# Editing an antibody Fv against a Hyphomicrobiales head decoration protein

The target, a head decoration protein from Hyphomicrobiales: MTVLTEKLGPGSCIIQEGDHFYSRDVVVVAAGVGVTYPANTVLGKITASGKYAIYNPANNDGSQTVAAILIYPVTGEDEATVLRRHCQVKAPILNWFSGATDNQKTAGITALAALGIIAR

The starting antibody Fv: VH: EVQLVESGGGLVKPGGSLRLSCAASGFTFSDYAMHWVRQAPGKGLEWVSSIKQDGSVTYYADSVKGRFTISRDNSGNSLFLQMNSLRVEDTAVYYCARAASKSNLMSARFNLANWGQGTLVTVSS VL: QSVLTQTPSASGTPGQRVTISCSGSRSNIGLSSVYWFQQFPGAAPQLLIYRNDERASGVPARFSGSKSDTSASLAISGLRSEDEAHYYCAAVDFARQYLVFGGGTKVTVL

Computed backbone of the complex, before any changes:
């Protein structure tokens, strides 16, 4: 199968969320110079800075724990809207860290449930 | 002294094209995000487009996306707006604006402290 | 059809206090900072207030801004004839990812 991959649009993973953007917050996302996080990237929170970066369970700076899902693409560092709570999202189109296994994705989905973010 | 001077406005038929320019002086142009904001005659303000300091990221209002292209020449201290497939509703005074600070965080880059005097674009048959 | 809703006009006599309201939603005023712009006839807009209540350089102290929940206000105390202008509120809208404006309020000094 030849796959032509297009970046998914903002909010494309959202099935249901609270009224009036209740599920969303604005946070500082730090993707890195010249690096772009696409929409639907699963994020963790870096404890020292309070900034959000791509979730990776192998990290030890706080971003090893899921914290949010990115709604709009971010290049470098910017303020960005994230899903932080109480919503349903489409699990198959979430963007995970490079090299994530199916078991790691399942574990991440379970951890998102603790935030009230139900991936199905 | 910050100065922004727009040019390139004029009369054009629907479907036509124009290229607006904004000449900047009195500050280090490459340090600041730049913006286009428009105002239809007798109407309010509408943000049109923005570009980050190095030109790497551009933003567009839904009403102009796919038709307008923002660009900058940092060595020539100039901001541009290429407007294609123009419509009657694009008729407005177009302002060039600069952010108040060098920060590119969203809350800071829309802090529009400096504006040019505008250039009129009229789209009519 | 402006995203933010402003009262269309306000008036007062010299020395009075005039208040301009601006109403939005969580996606804009609720999640972000409010800006106010002053525009005299035939002139470009000028930044008046940023970060909800901070005056831009050179703006007199009689101009003050405030924000509560998804609404914002601009107050002009000690109204002067040179304050006759259009006033626009603005905020970043995080659903749209860009700056949105109110429809403007014409302040008339009687």
């Amino acid at each position: 199968m030849t796959v032509l991959t297009e970046k998914l649009g903002p909010g494309s993973c959202i099935i249901q969320e609270g009224d009036h953007f209740y599920s969303r917050d604005v946070v500082v996302v730090a993707a890195g110079v010249g690096v772009t996080y696409p929409a639907n990237t699963v994020l963790g929170k870096i404890t020292a800075s309070g900034k959000y970066a791509i979730y990776n369970p192998a990290n030890n700076d706080g971003s090893q724990t899921v914290a949010a899902i990115l709604i709009y693409p971010v290049t470098g560092e910017d303020e960005a809207t994230v899903l932080r709570r109480h919503c349903q999202v489409k699990a198959p189109i979430l963007n995970w860290f490079s090299g994530a296994t199916d078991n790691q994705k399942t574990a991440g989905i379970t951890a998102l449930a603790a935030l009230g973010i139900i991936a199905r | 002294e910050v100065q922004l001077v727009e040019s390139g406005g004029g009369l054009v038929k629907p479907g036509g094209s124009l290229r607006l320019s904004c000449a900047a002086s009195g500050f280090t142009f490459s340090d600041y995000a730049m913006h286009w904001v428009r105002q239809a005659p007798g109407k309010g303000l509408e943000w049109v487009s923005s570009i980050k300091q190095d030109g790497s990221v551009t933003y567009y209002a839904d009403s102009v996306k796919g038709r307008f292209t923002i660009s900058r020449d940092n060595s020539g201290n100039s901001l541009f707006l290429q407007m294609n497939s123009l419509r009657v509703e694009d008729t407005a005074v177009y302002y060039c604006a600069r952010a108040a600070s060098k920060s590119n965080l969203m809350s800071a880059r829309f802090n529009l402290a400096n504006w040019g005097q505008g250039t009129l674009v009229t789209v009519s048959s | 059809q402006s995203v933010l809703t402003q009262t269309p006009s306000a008036s007062g006599t010299p020395g009075q206090r005039v208040t301009i309201s601006c109403s939005g939603s969580r996606s804009n005023i609720g999640l972000s900072s409010v800006y106010w712009f002053q525009q005299f006839p035939g002139a470009a807009p000028q930044l008046l207030i940023y970060r909800n209540d901070e005056r831009a350089s050179g703006v007199p102290a009689r101009f003050s801004g405030s924000k509560s929940d998804t609404s914002a206000s601009l107050a002009i105390s000690g109204l002067r004839s040179e304050d006759e202008a259009h006033y626009y509120c603005a905020a970043v809208d995080f659903a749209r990812q860009y700056l949105v404006f109110g429809g403007g309020t014409k302040v008339t000094v009687l």

The site centred on the target's Tyr72 to Thr81, a loop running into a strand that carries the acidic trio Glu77, Asp78 and Glu79. It also took in strand residues Arg24, Val26 and Val28, and helical His20 and Phe21. At the start, the antibody's heavy chain (HC) engaged the acidic stretch, while its light chain (LC) covered Phe21, Val26 and Tyr72.

Binder residues are always marked HC or LC and numbered sequentially along each chain; unmarked residues belong to the target. Each step was compared with the template, meaning the best design up to that point. All structures and binding effects here came from computation rather than experiment.

## Step 1: HC Val104, LC Asp27 and LC Phe31

With valine in place of HC Asn104, aspartate in place of LC Ser27 and phenylalanine in place of LC Leu31, predicted binding was stronger.

In CDR-L1, LC Ser27 had rested against Phe21, whereas the aspartate formed a salt bridge with Arg24. LC Leu31 had touched Val26, and the broader aromatic ring reached Arg24 and Thr81 as well. HC Val104, in CDR-H3, stayed at the fringe of the interface. Nearby, LC Phe94 gained contact with Ala80 and Thr81, although LC Arg26 lost its hydrogen bonds and its salt bridge to Asp25. Charge pairing and wider packing plausibly outweighed that loss. All three edits entered the template.

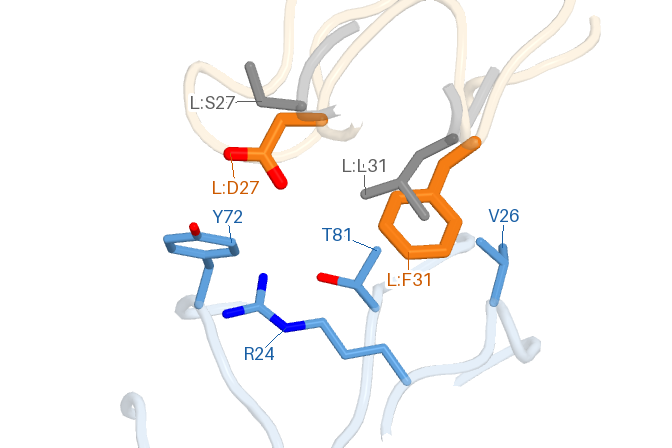
LC Phe31 and LC Asp27 near Arg24, Val26, Tyr72 and Thr81, with the old binder overlaid on the new pose, old side chains gray, new ones orange and target residues blue. These views use one predicted model apiece and draw its polar contacts as dashes; the text counts only contacts that most of the models share.

## Step 2: HC Ala57, HC Phe106 and LC Leu95

Alanine in place of HC Val57, phenylalanine in place of HC Met106 and leucine in place of LC Ala95 together had a strongly negative predicted effect.

The variant could not be placed reliably on the target, leaving no new contacts to inspect. In the template, HC Met106 lay against Asp78 and hydrogen-bonded to it through the backbone, LC Ala95 sat against Tyr72, and HC Val57 grazed Thr75. Extra bulk at two close contacts may have caused crowding, but no single edit could be blamed.

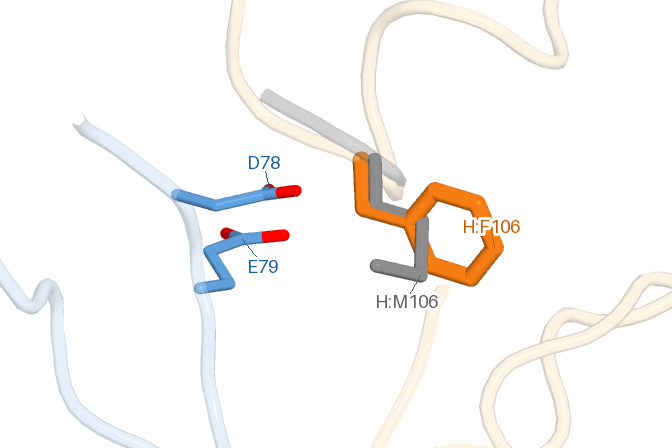
Phenylalanine in place of HC Met106, with Asp78 and Glu79.

## Step 3: HC Glu104

A variant with glutamate in place of HC Val104 scored below the template.

The valine had only brushed Glu77 and Asp78, and the glutamate only brushed Asp78, so direct contacts explained little. A likely cause was repulsion from bringing a carboxylate near an already acidic strand. The valine stayed.

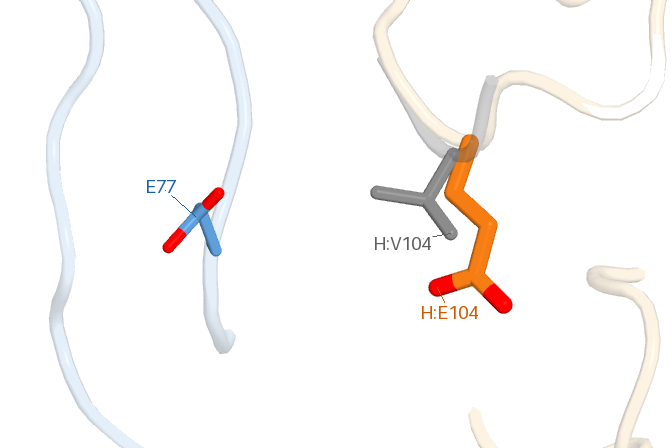
Glutamate in place of HC Val104, with Glu77.

## Step 4: HC Tyr107

Tyrosine in place of HC Ser107 was predicted to be severely deleterious.

This CDR-H3 serine had hydrogen-bonded to Glu79 through both backbone and side chain. With tyrosine, no trustworthy binding mode emerged. Both residues carry a hydroxyl, but tyrosine holds it much farther out on a rigid ring, which probably could not fit so close to the strand.

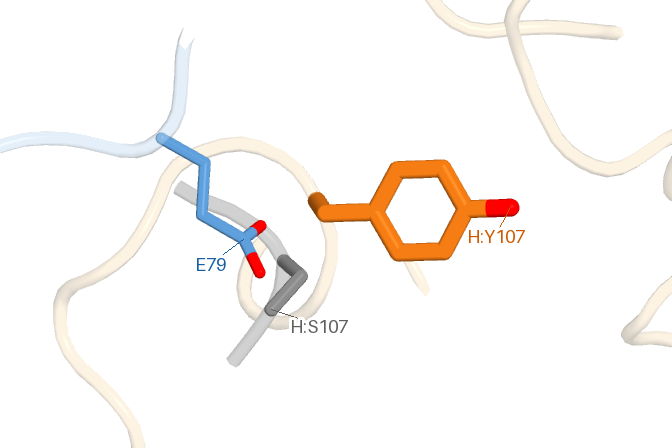
Tyrosine in place of HC Ser107, with Glu79.

## Step 5: LC Thr94

The modelled interface deteriorated with threonine in place of LC Phe94.

From CDR-L3, the phenylalanine had spanned Val26, Glu79, Ala80 and Thr81. Threonine kept Val26 and made a backbone hydrogen bond to Thr81, but gave up the remaining packing. Neighbours shifted too: LC Phe31 lost Thr81 and HC Leu105 lost Glu77, while LC Gln97 gained a hydrogen bond to the Glu79 backbone. The new polar contacts apparently could not replace the surface covered by the ring.

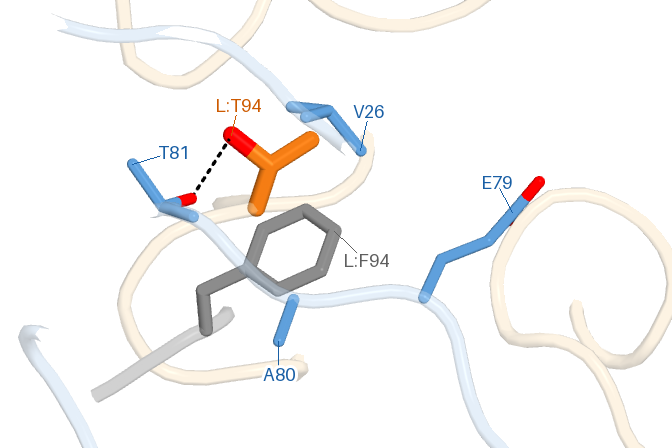
Threonine in place of LC Phe94, with Val26, Glu79, Ala80 and Thr81.

## Step 6: LC Ser27 and LC Leu31

Serine in place of LC Asp27 and leucine in place of LC Phe31 restored two starting residues, and predicted binding was weaker.

The serine made no consistent contact, so the Arg24 salt bridge disappeared. The leucine touched Phe21 instead of Arg24, Val26 and Thr81, and LC Phe94 also lost Thr81. Because HC Val104 was still present, this comparison supported the value of LC Asp27 and LC Phe31 as a pair, without separating them. Both were retained.

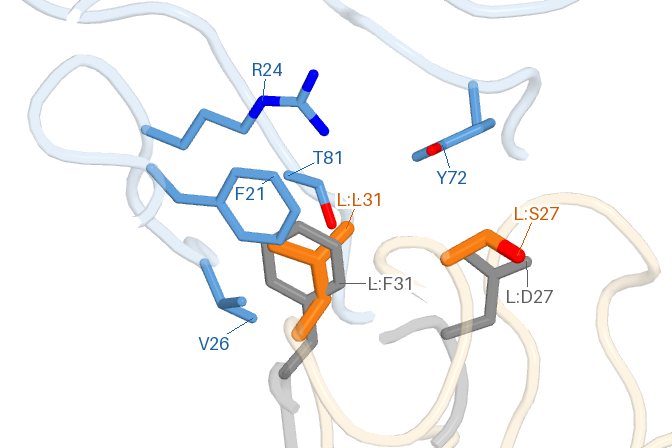
LC Leu31 and LC Ser27, with Phe21, Arg24, Val26, Tyr72 and Thr81.

## Step 7: HC Lys107, HC Asn109 and LC Ser31

Lysine in place of HC Ser107, asparagine in place of HC Arg109 and serine in place of LC Phe31 gave a design that scored far below the template.

Its position on the target was uncertain. The edits had removed the serine hydroxyl bonding to Glu79, the arginine pairing with Asp78 and the ring covering Arg24, Val26 and Thr81. Lysine might seem a natural partner for Glu79, but any such benefit did not rescue the combination.

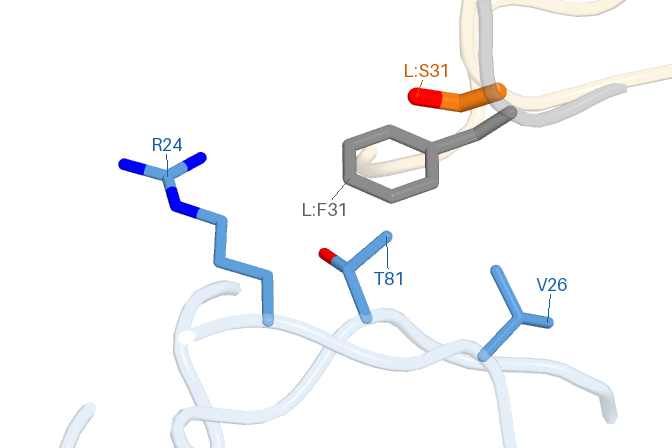
Serine in place of LC Phe31 near Arg24, Val26 and Thr81, with the variant overlaid on the template's pose.

## Step 8: LC Tyr26

Tyrosine in place of LC Arg26 was predicted to be beneficial.

The arginine had lacked a stable partner since step 1. Tyrosine settled against His20 and Phe21 and hydrogen-bonded to His20. A ring with a polar tip suits such aromatic neighbours, and it probably helped by putting an idle CDR-L1 position to use. This variant became the template.

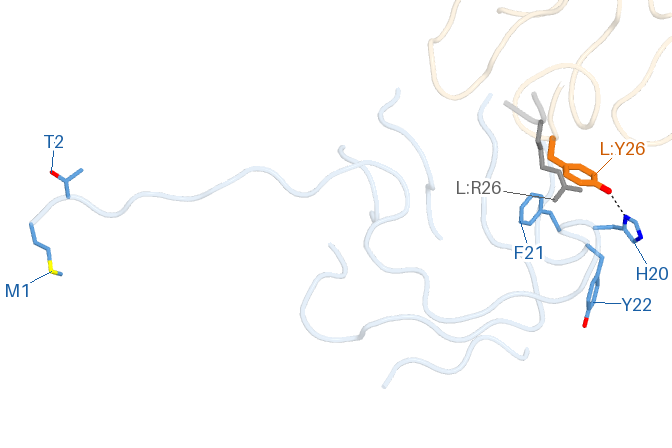
Tyrosine in place of LC Arg26, with His20, Phe21 and Tyr22.

## Step 9: HC Thr57, HC Leu106 and LC Ser27

With threonine in place of HC Val57, leucine in place of HC Met106 and serine in place of LC Asp27, the modelled interface deteriorated sharply.

LC Asp27 had by then been both pairing with Arg24 and hydrogen-bonding to and lying against Tyr72; serine merely skimmed Tyr72. HC Leu106 preserved the backbone bond to Asp78 but not the methionine's packing, perhaps because a branched side chain adapts less easily. HC Thr57 lost even the faint touch on Thr75. Any of these losses could have contributed.

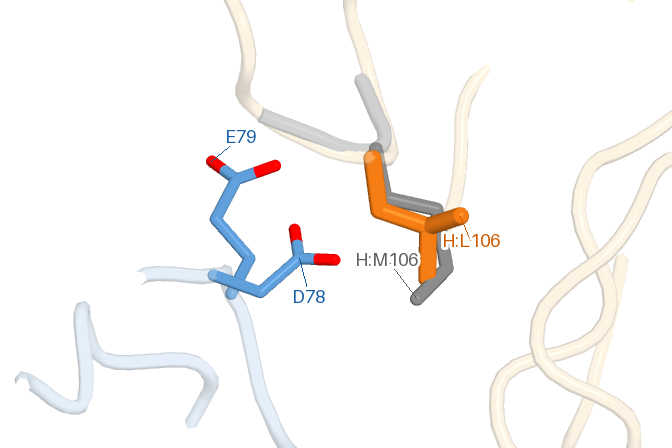
Leucine in place of HC Met106, with Asp78 and Glu79.

## Step 10: LC Trp94

The predicted effect of tryptophan in place of LC Phe94 was negative.

Tryptophan reached the same residues as the phenylalanine in this template: Val26, Tyr72, Glu79, Ala80 and Thr81. The losses appeared around it, in packing between HC Leu105 and Glu77, HC Met106 and Asp78, and LC Asp27 and Tyr72. The larger ring seemed to disturb its neighbours without finding a new partner, and phenylalanine stayed.

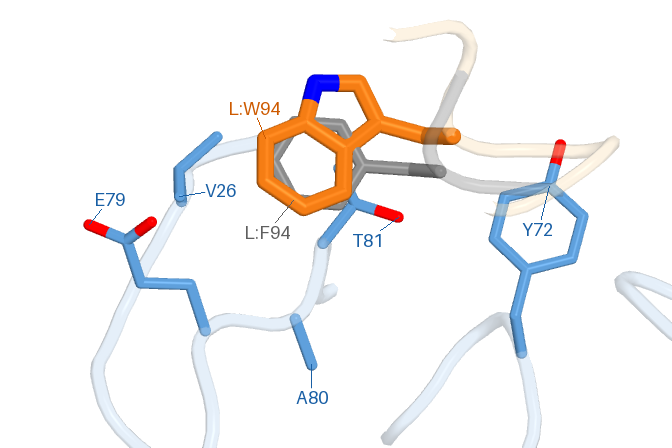
Tryptophan in place of LC Phe94, with Val26, Tyr72, Glu79, Ala80 and Thr81.

## Step 11: HC Asn105 and HC Gln109

Predicted binding was much weaker with asparagine in place of HC Leu105 and glutamine in place of HC Arg109.

No dependable complex was obtained. The leucine had covered Val28 and the Glu77 to Glu79 stretch, and the arginine had formed a salt bridge with Asp78. Neutral amides supply neither the same hydrophobic surface nor the charge, so CDR-H3 may have lost two kinds of grip at once.

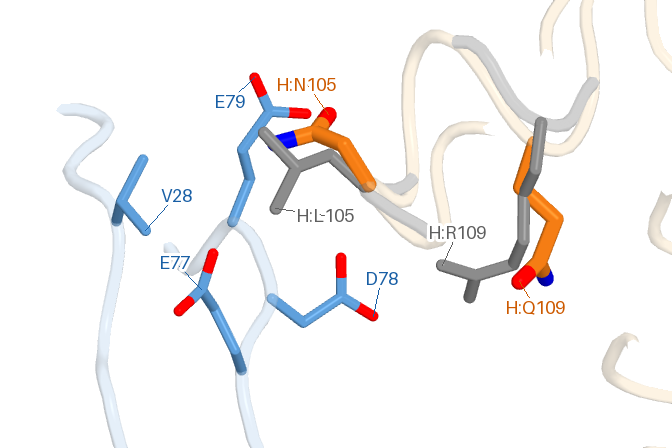
HC Asn105 and HC Gln109 near Val28, Glu77, Asp78 and Glu79, with the variant overlaid on the template's pose.

## Step 12: HC Arg52 and LC Arg97

The modelled interface improved with arginine in place of both HC Lys52 and LC Gln97.

In CDR-H2, HC Arg52 kept the lysine's salt bridge with Asp78 and added hydrogen bonds to the backbone of Thr75 and Glu77. In CDR-L3, LC Arg97 exchanged the glutamine's bond to the Pro73 backbone for one to the Glu79 backbone, and also paired with Asp78. HC Val57 came into firmer contact with Thr75. Arginine can offer charge and several hydrogen-bond donors together, which likely suited this acidic stretch. Both edits were carried forward.

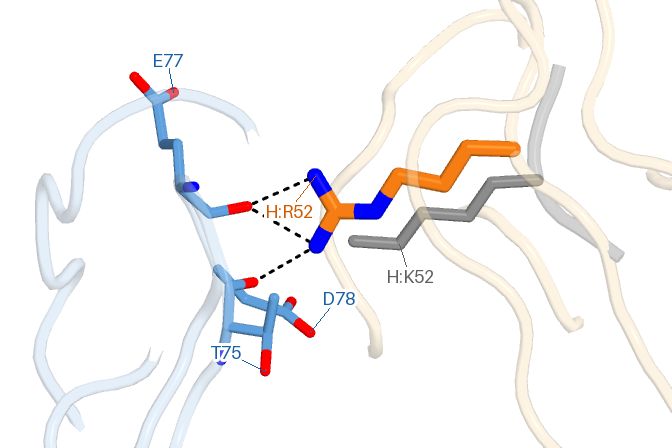
Arginine in place of HC Lys52, with Thr75, Glu77 and Asp78.

## Step 13: LC Leu94

Leucine in place of LC Phe94 was predicted to be deleterious.

Leucine held Val26 but lost Glu79, Ala80 and Thr81. The salt bridge from LC Asp27 to Arg24 also went, as did the contact between LC Phe31 and Thr81. Alongside threonine and tryptophan, this suggested that the position needed phenylalanine's size and flat shape, beyond simple hydrophobicity.

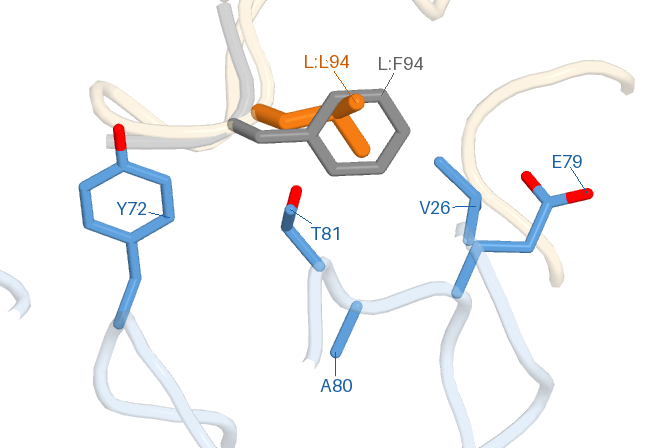
Leucine in place of LC Phe94, with Val26, Tyr72, Glu79, Ala80 and Thr81.

## Step 14: HC Ile57

With isoleucine in place of HC Val57, the design scored above the template.

Both side chains lay against Thr75, and the only new contact was elsewhere, between LC Arg97 and Val74. Isoleucine keeps valine's branching and adds a carbon, so it may have fitted more snugly against the target loop, though the contacts alone did not establish that. The edit joined the template.

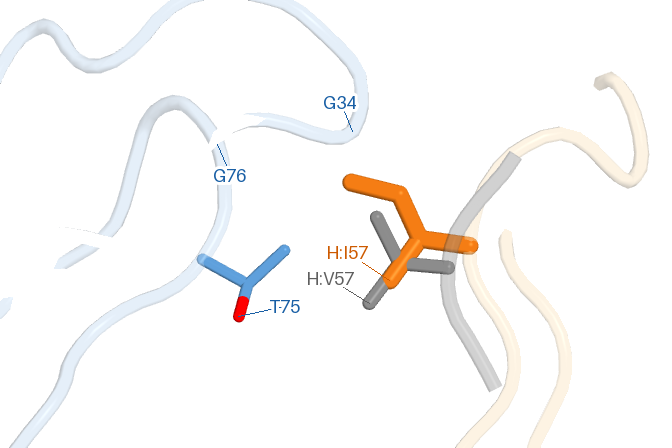
Isoleucine in place of HC Val57, with Gly34, Thr75 and Gly76.

## Step 15: LC Gln97

Glutamine in place of LC Arg97, a return to the starting residue, had a negative predicted effect.

Glutamine bonded to the Pro73 backbone again, giving up the Asp78 salt bridge, the Glu79 backbone bond and the Val74 contact. HC Met106 regained packing with Asp78 and LC Phe94 with Tyr72, evidently too little to compensate. This isolated a contribution from LC Arg97, which was kept; HC Arg52 was never tested alone.

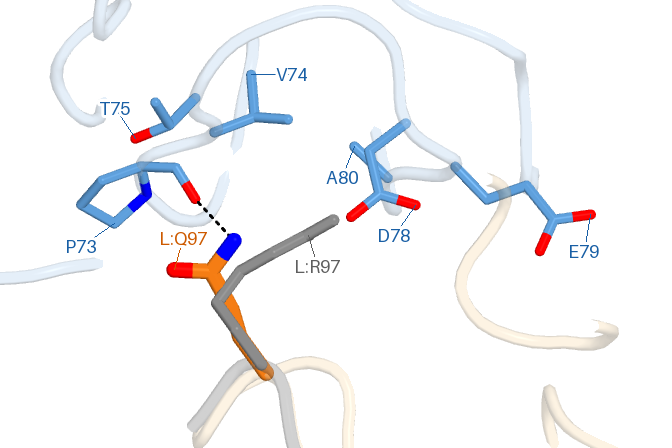
Glutamine in place of LC Arg97, with Pro73, Val74, Asp78 and Glu79.

## The resulting design

The best design came from step 14. It carried HC Arg52, HC Ile57, HC Val104, LC Tyr26, LC Asp27, LC Phe31 and LC Arg97. Its predicted binding was much stronger than that of the starting Fv, and its interface was modelled with confidence.

Its sequence: VH: EVQLVESGGGLVKPGGSLRLSCAASGFTFSDYAMHWVRQAPGKGLEWVSSIRQDGSITYYADSVKGRFTISRDNSGNSLFLQMNSLRVEDTAVYYCARAASKSVLMSARFNLANWGQGTLVTVSS VL: QSVLTQTPSASGTPGQRVTISCSGSYDNIGFSSVYWFQQFPGAAPQLLIYRNDERASGVPARFSGSKSDTSASLAISGLRSEDEAHYYCAAVDFARRYLVFGGGTKVTVL

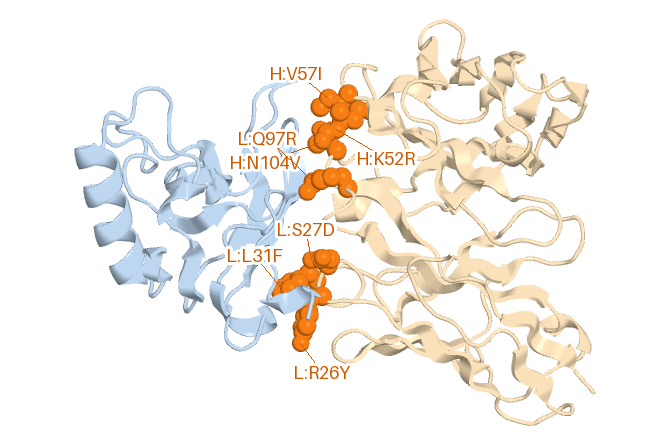
The whole final complex, with the target pale blue, the binder pale orange and side chains that differ from the start as orange spheres.

## What this target wants from a binder

At the acidic strand, the predictions favored positive charge around Asp78, supplied by HC Arg52, HC Arg109 and LC Arg97. They also favored keeping the close CDR-H3 fit: hydrophobic HC Leu105 over Val28 and the strand, flexible HC Met106 at Asp78, and small HC Ser107 bonding to Glu79. Support for HC Leu105, HC Met106 and HC Arg109 came from combined edits, so their individual importance remained uncertain.

Elsewhere, the predictions favored aromatic coverage, with LC Phe94 and LC Phe31 over Val26 and Thr81, and LC Tyr26 against His20 and Phe21. An acid at LC 27 complemented Arg24 and Tyr72, and isoleucine at HC 57 suited Thr75.

The edits to avoid, by these predictions, were an acid at HC 104, a bulky ring at HC 107, smaller or larger replacements for LC Phe94, and combinations that stripped charge and packing from the contacts along the acidic strand.